Interviewer: The target is a Regulator of ribonuclease activity B domain-containing protein from Herbaspirillum.

Target sequence: MKNIVITILMALSLTSALAEECETRNNNISLEKIQGMFGQIKNQAKWDMSAPLVWGYFFVDPSQSKLSELSNYLGTNGYNMVELFFNGKSFTLHVEKSEVHTPESLNQRNTDFSALAKQRCIRSYDGFDVGAPKKS

Starting minibinder: MEIDRFFAIINADDEEEARAIALEVQQRRQEVLGETATITVEPLDPDDDSPDSFLFLVTVEIER

The predicted pose of the binder on its target:
Amino acid sequence: MKNIVITILMALSLTSALAEECETRNNNISLEKIQGMFGQIKNQAKWDMSAPLVWGYFFVDPSQSKLSELSNYLGTNGYNMVELFFNGKSFTLHVEKSEVHTPESLNQRNTDFSALAKQRCIRSYDGFDVGAPKKS
Amino acid sequence: MEIDRFFAIINADDEEEARAIALEVQQRRQEVLGETATITVEPLDPDDDSPDSFLFLVTVEIER
């Protein structure tokens, strides 16, 4: 009787503790905002958006080790680590990949990376960047 | 003279985080000595499904 009660209490405690240890933020970027940016790029930069560009992605967490582990994982999936840096409050992982995006494919990538951050208990996936096409 | 541009949408805690990311983008590109850059950080309205978001449009222009 007492052993059964202790086991139940320990299981409930363990479940509660695990739930409280994983803090993440909901940092979505809407498809409408992405479409707006693609429009600005076309108007201001005149890039060929149908060609590969260098897209960057940013993950933020207080733990450097969590971001290092994520960087290793992403490295086996075709991403390159650009920088892992501290801004005074948290660490930011910057990775990049040369690829083609549409607003819809980037929206899906943002959804996937937000989910990846949550799965790894990384505080947030904070967004993306893009710069001029490489010249050859 | 040539201007390279970088565009980002960053969902940050505040403008300081967004500027830190923009500065990193600038510093990565300024590995070539003598380049100058202009950073613009513009707040955007939050999305309906993320009311606690602090969205910024970041533009980095690098003069070559």

Designer: All structures here, and every gain, loss or tie in binding, are computed rather than measured.

Interviewer: The first mutant takes the binder's Glu24 to Arg. This helix residue lies against the target's Glu83 and Phe85 and hydrogen-bonds to its His94. What happens?

Designer: Predicted affinity is higher, making this the current lead. Arg24 gives up the His94 bond but keeps the packing and forms a salt bridge with Glu83. Turning repulsion into attraction probably explains the gain.

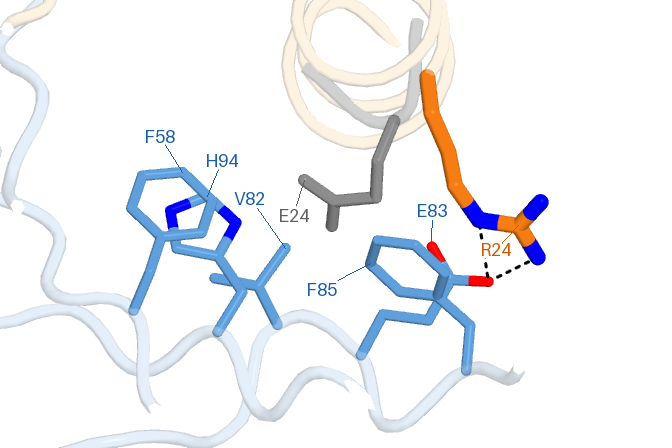
Glu24 to Arg near target Glu83, Phe85 and His94, with the old side chain gray, the new orange and target residues blue. Each close-up shows one of several predicted models, with close polar atoms joined by dashes; the text goes by what most predictions agree on, which may be fewer bonds.

Interviewer: What about Ser53 to Thr, in a loop grazing target Asn27?

Designer: It is expected to hurt. Thr53 only brushes target Asn26 and Asn27, which leaves the loss unexplained.

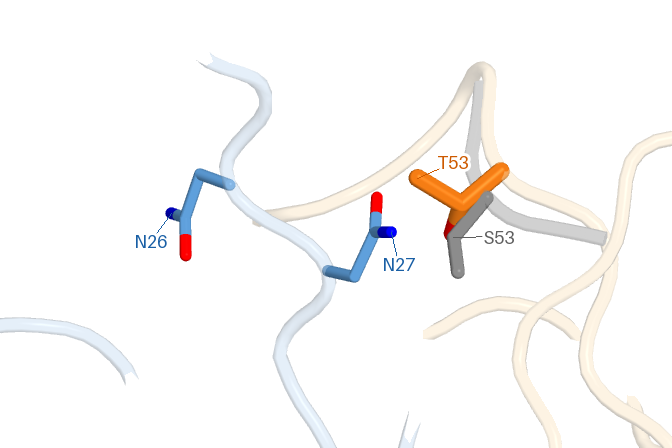
Ser53 to Thr beside target Asn26 and Asn27.

Interviewer: Suppose Ser53 to Thr comes with Asp13 to Arg and Arg28 to His. Asp13 pairs with target Lys89, and Arg28 with target Glu83.

Designer: The predicted effect is negative. Both salt bridges disappear, and Arg13 approaches the target's positive Arg25 and Lys89. Any of the edits could contribute.

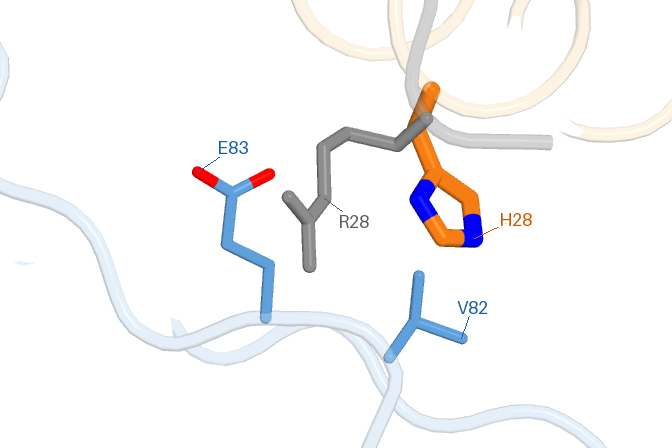
Arg28 to His beside target Val82 and Glu83.

Interviewer: And Asp13 to Arg alone?

Designer: Predicted affinity is about unchanged. Arg13 sits near the like-charged target Lys89, so that loop's salt bridge seems dispensable.

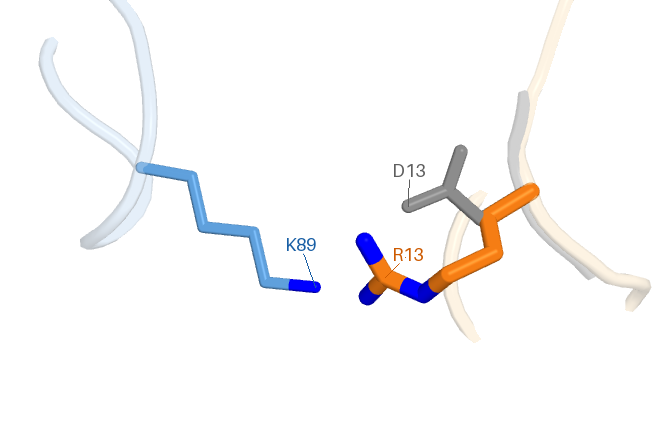
Asp13 to Arg beside target Lys89.

Interviewer: Next come Phe6 to Leu, Phe7 to Tyr and Leu44 to Ile. On the first strand, Phe6 skims the target, while Phe7 nestles among target Met37, Ile41, Gln44, Ala45 and Trp47. Leu44 meets target Lys33.

Designer: Predicted affinity is far lower. Leu6 rests on target Asp129, Ile44 keeps its contact, and Tyr7 hydrogen-bonds to Gln44. A hydroxyl may suit this mostly nonpolar pocket poorly, though its effect isn't isolated.

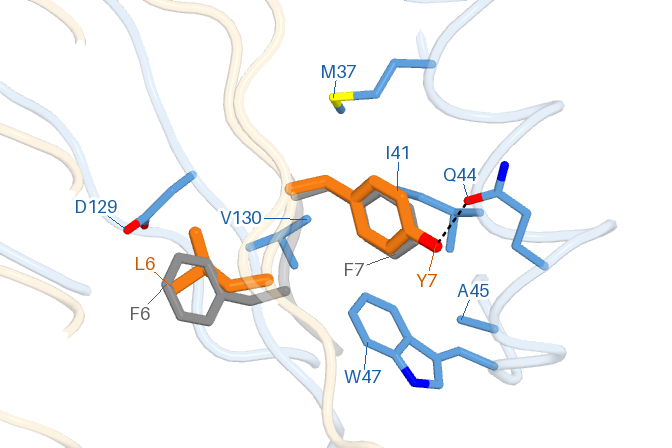
Phe7 to Tyr and Phe6 to Leu near target Met37, Gln44, Trp47 and Asp129.

Interviewer: How about Phe6 to Tyr, Ile9 to His, Glu17 to Val and Arg29 to Gln? Ile9 contacts target Ile29, Lys33, Met37 and Phe128. Glu17 bonds to target Asn87, and Arg29 pairs with target Glu96 and Asp129.

Designer: This mutant is less likely to bind, by the model. His9 loses Ile29 and Lys33, and Gln29 forms no salt bridges. A polar ring in a greasy site is one plausible cause.

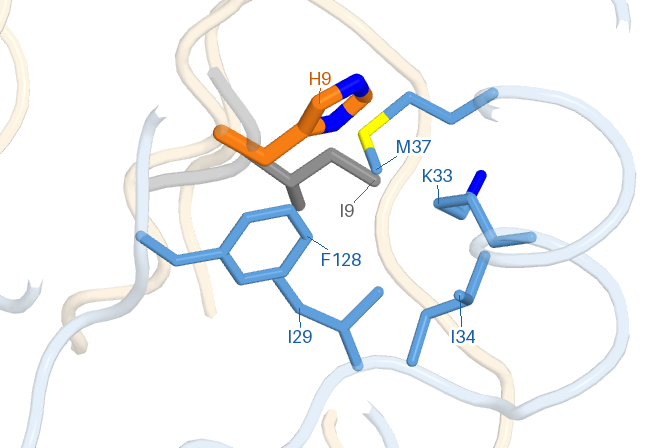
Ile9 to His among target Ile29, Lys33, Met37 and Phe128.

Interviewer: And Arg28 to Lys? Besides its salt bridge, the arginine bonds to the backbone of target Val82.

Designer: The predicted effect is neutral. Lys28 leans on target Val82 and Glu83 without either polar link, suggesting neither is essential.

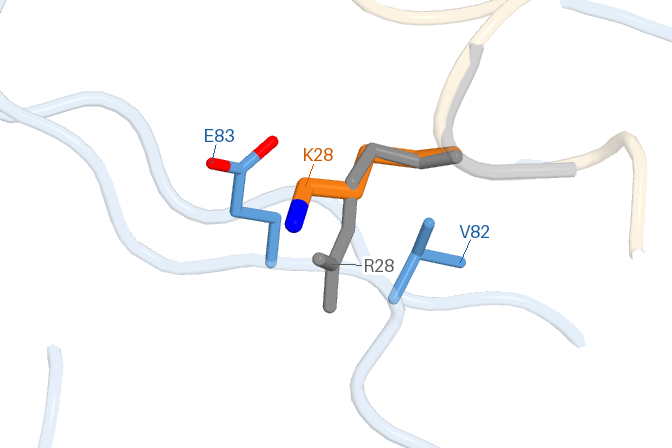
Arg28 to Lys beside target Val82 and Glu83.

Interviewer: What of Phe6 to Asp, Phe7 to Tyr and Ser53 to His, changing the pocket residue and two glancing contacts?

Designer: They are predicted to destabilize the complex greatly. Tyr7 again bonds to target Gln44, now losing target Ala45. Asp6 meets target Gly131, and His53 target Asn28. Tyrosine is the shared suspect in both large drops.

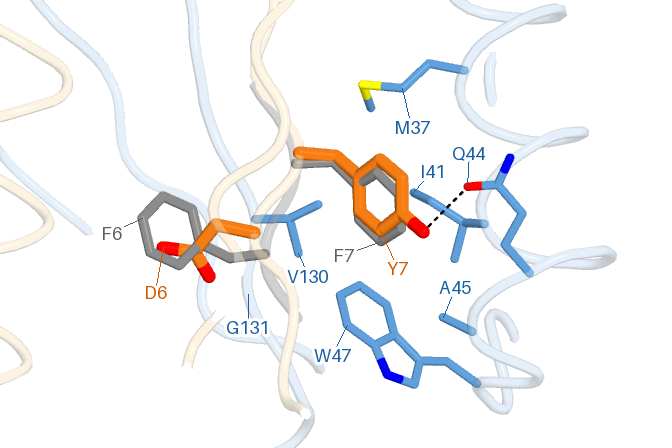
Phe7 to Tyr and Phe6 to Asp near target Gln44, Ala45, Trp47 and Gly131.

Interviewer: Take Phe6 to Ile, Ile9 to Val and Glu17 to Tyr, revisiting the contacts around target Phe128 and Asn87.

Designer: Predicted affinity is lower. Val9 loses the nonpolar cluster and its backbone bond to Phe128, while Ile6 and Tyr17 make only faint contact. Valine may be too short to anchor the strand.

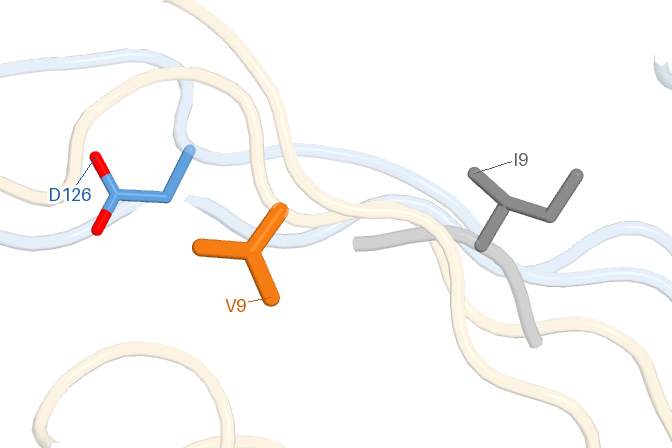
Ile9 to Val near target Asp126, with the old binder laid onto the new pose.

Interviewer: And Phe7 to Met, Ile9 to Ser, Ile10 to Asn and Glu17 to Ile? Alongside those familiar sites, Ile10 rests on target Phe58.

Designer: The combination is expected to hurt. The binder shifts, Met7 leaves the pocket for target Phe58 and Asp129, and Ser9 and Asn10 bond to target Asp126. The new polar contacts apparently cannot replace the nonpolar packing.

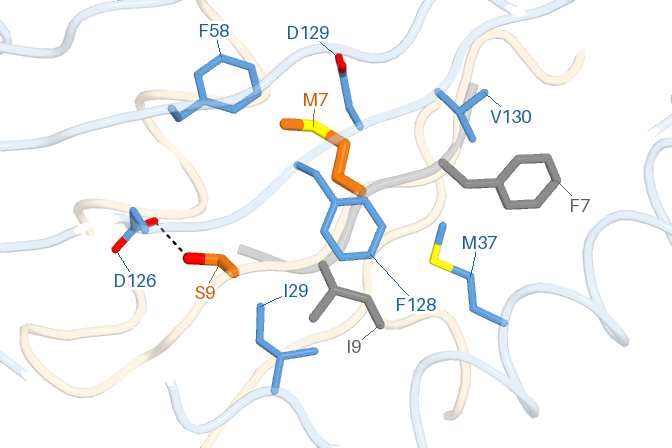
Phe7 to Met and Ile9 to Ser near target Met37, Phe58, Asp126 and Phe128.

Interviewer: What about Thr59 to Ile, on the third strand, just within reach of target Gln44?

Designer: Predicted binding holds steady, and the current lead stays. Ile59 is equally peripheral, probably explaining the tie.

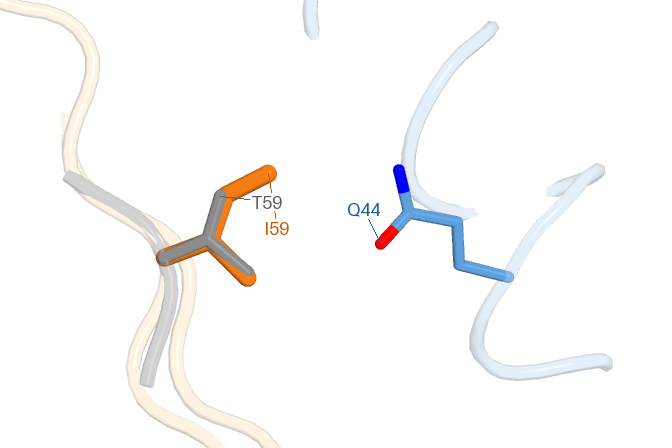
Thr59 to Ile beside target Gln44.

Interviewer: Consider Phe6 to Ile, Asn11 to Ala and Arg28 to Lys. Asn11 touches target Asn27 and pairs backbones with target Asp126.

Designer: They are predicted to stabilize the complex, and all enter the current lead. Ile6 settles against target Asp129, Ala11 preserves asparagine's contacts, and Lys28 touches target Glu83. Lys28 was neutral alone, so the strand edits are likelier contributors.

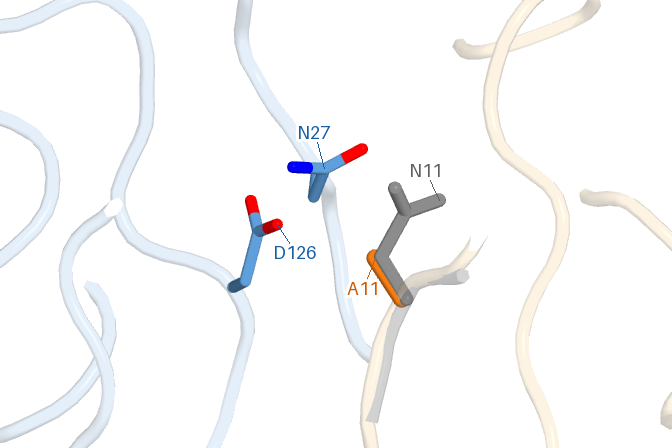
Asn11 to Ala beside target Asn27 and Asp126.

Interviewer: Now Ile6 to Leu, Phe7 to Leu, Ala8 to Leu and Val25 to Leu? Flanking the pocket residue, Ile6 and Ala8 touch target Asp129. Val25 meets target Phe58 and His94.

Designer: The predicted effect is strongly negative. The strand slips by one residue, so Leu6 and Leu8 take over the backbone bonds to target Val130 and Phe128, and Leu25 loses Phe58. Perhaps a run of leucines cannot fix the alignment as the aromatic ring does.

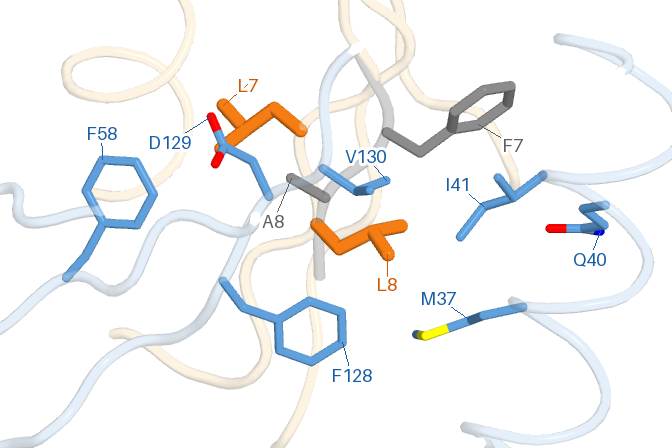
Phe7 to Leu and Ala8 to Leu near target Met37, Phe58, Phe128 and Val130.

Interviewer: What about Phe7 to Ile, Lys28 to Phe, Asp47 to Ser and Leu57 to Glu? Asp47 pairs with target Lys33, and Leu57, like Phe7, covers target Met37.

Designer: By the model, binding is far less likely. Ile7 reaches only the pocket's Met37 and Ile41, Phe28 moves to target Val82, and Ser47 loses the salt bridge. Glu57 brings charge near Met37. An underfilled pocket is probably part of the cost.

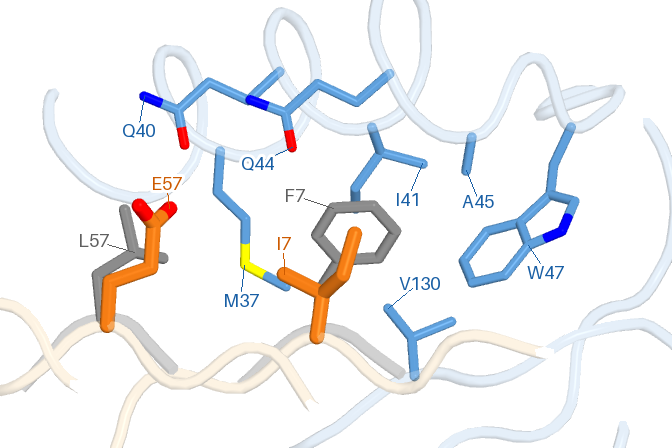
Phe7 to Ile and Leu57 to Glu near target Met37, Gln40, Ile41 and Trp47.

Interviewer: And Ser50 to Thr, Ser53 to Thr and Thr59 to Ile? Ser53 now hydrogen-bonds to target Asn26 and Asn27, while the others hardly reach the target.

Designer: Predicted affinity is similar, so none is kept. Thr53 retains the Asn27 bond and meets target Arg25, Thr50 has no lasting contact, and Ile59 remains marginal. These edges seem tolerant here.

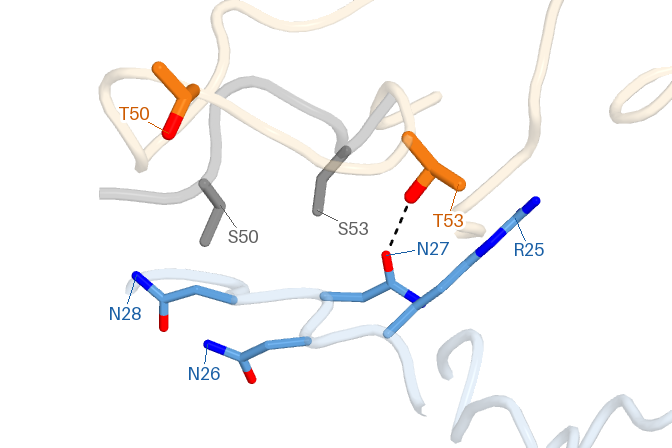
Ser53 to Thr and Ser50 to Thr beside target Arg25 through Asn28.

Interviewer: Then Ala11 to Asn, Arg24 to Phe and Leu44 to Tyr, at the contacts with target Asp126, Glu83 and Lys33, respectively?

Designer: They are expected to hurt badly. The binder shifts, Phe24 cannot form the salt bridge, and Tyr44 loses Lys33. Those losses may outweigh Asn11's new hydrogen bonds to target Arg25 and Asn28.

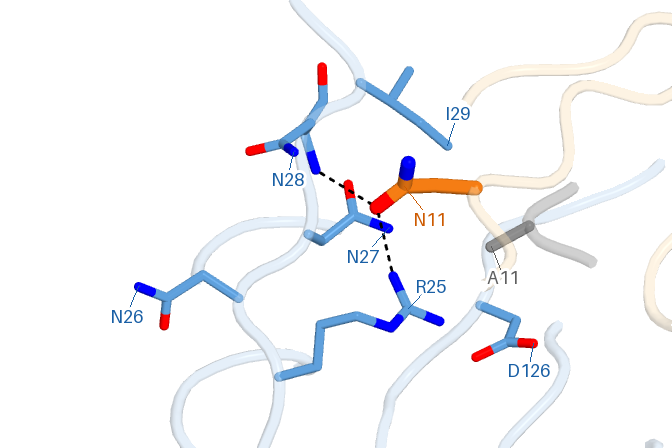
Ala11 to Asn near target Arg25, Asn27, Asn28 and Asp126.

Interviewer: What of Asp13 to Arg, Val25 to Ile, Ser53 to Thr and Ile62 to Ala? The first three contact target Lys89, Phe58 and Asn27, respectively. Ile62 has no regular target partner.

Designer: The predicted effect is positive, giving a new current lead. Arg13 lies along target Arg25, Ile25 keeps Phe58, Thr53 rests on Asn27, and Ala62 stays clear. The contacts don't single out a cause. Arg13 alone was neutral and Thr53 alone unfavorable in an earlier lead, so context may matter.

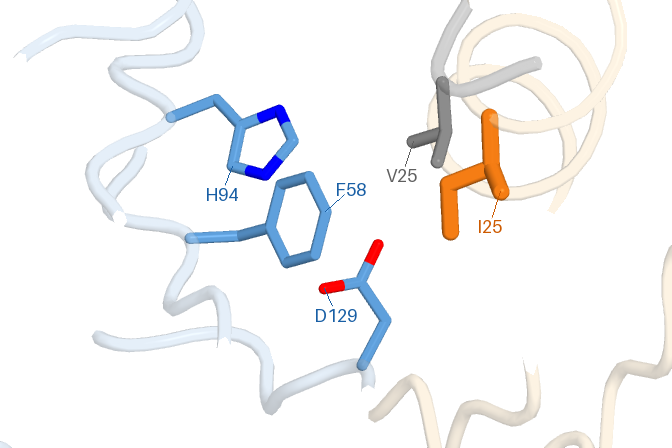
Val25 to Ile near target Phe58, His94 and Asp129.

Interviewer: Which design is best overall?

Designer: That one, with predicted affinity far above the start. It carries Phe6 to Ile, Asn11 to Ala, Asp13 to Arg, Glu24 to Arg, Val25 to Ile, Arg28 to Lys, Ser53 to Thr and Ile62 to Ala.

Final sequence: MEIDRIFAIIAARDEEEARAIALRIQQKRQEVLGETATITVEPLDPDDDSPDTFLFLVTVEAER

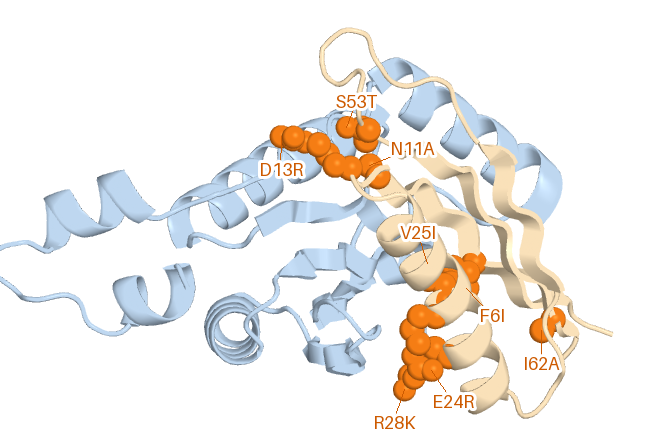
The final complex, with the target pale blue, the binder pale orange and side chains that differ from the start as orange spheres.

Interviewer: What does this target want from a binder?

Designer: The predictions favor a strand whose positions 7, 9 and 11 pair backbones with target Val130, Phe128 and Asp126. Phe7 and Ile9 appear to anchor it in the nonpolar sites around target Met37. Every mutant replacing either fares worse, though always alongside other edits. Nonpolar binder residues 10, 21 and 25 cover target Phe58, while Leu44 and Asp47 hold target Lys33. The clearest single gain is a positive side chain at 24, facing target Glu83.

Binder positions 13, 28 and 59 tolerate some change. The predictions argue against smaller or more polar anchors, including tyrosine at 7, against an acid at 24, and against combinations that pull the strand out of alignment.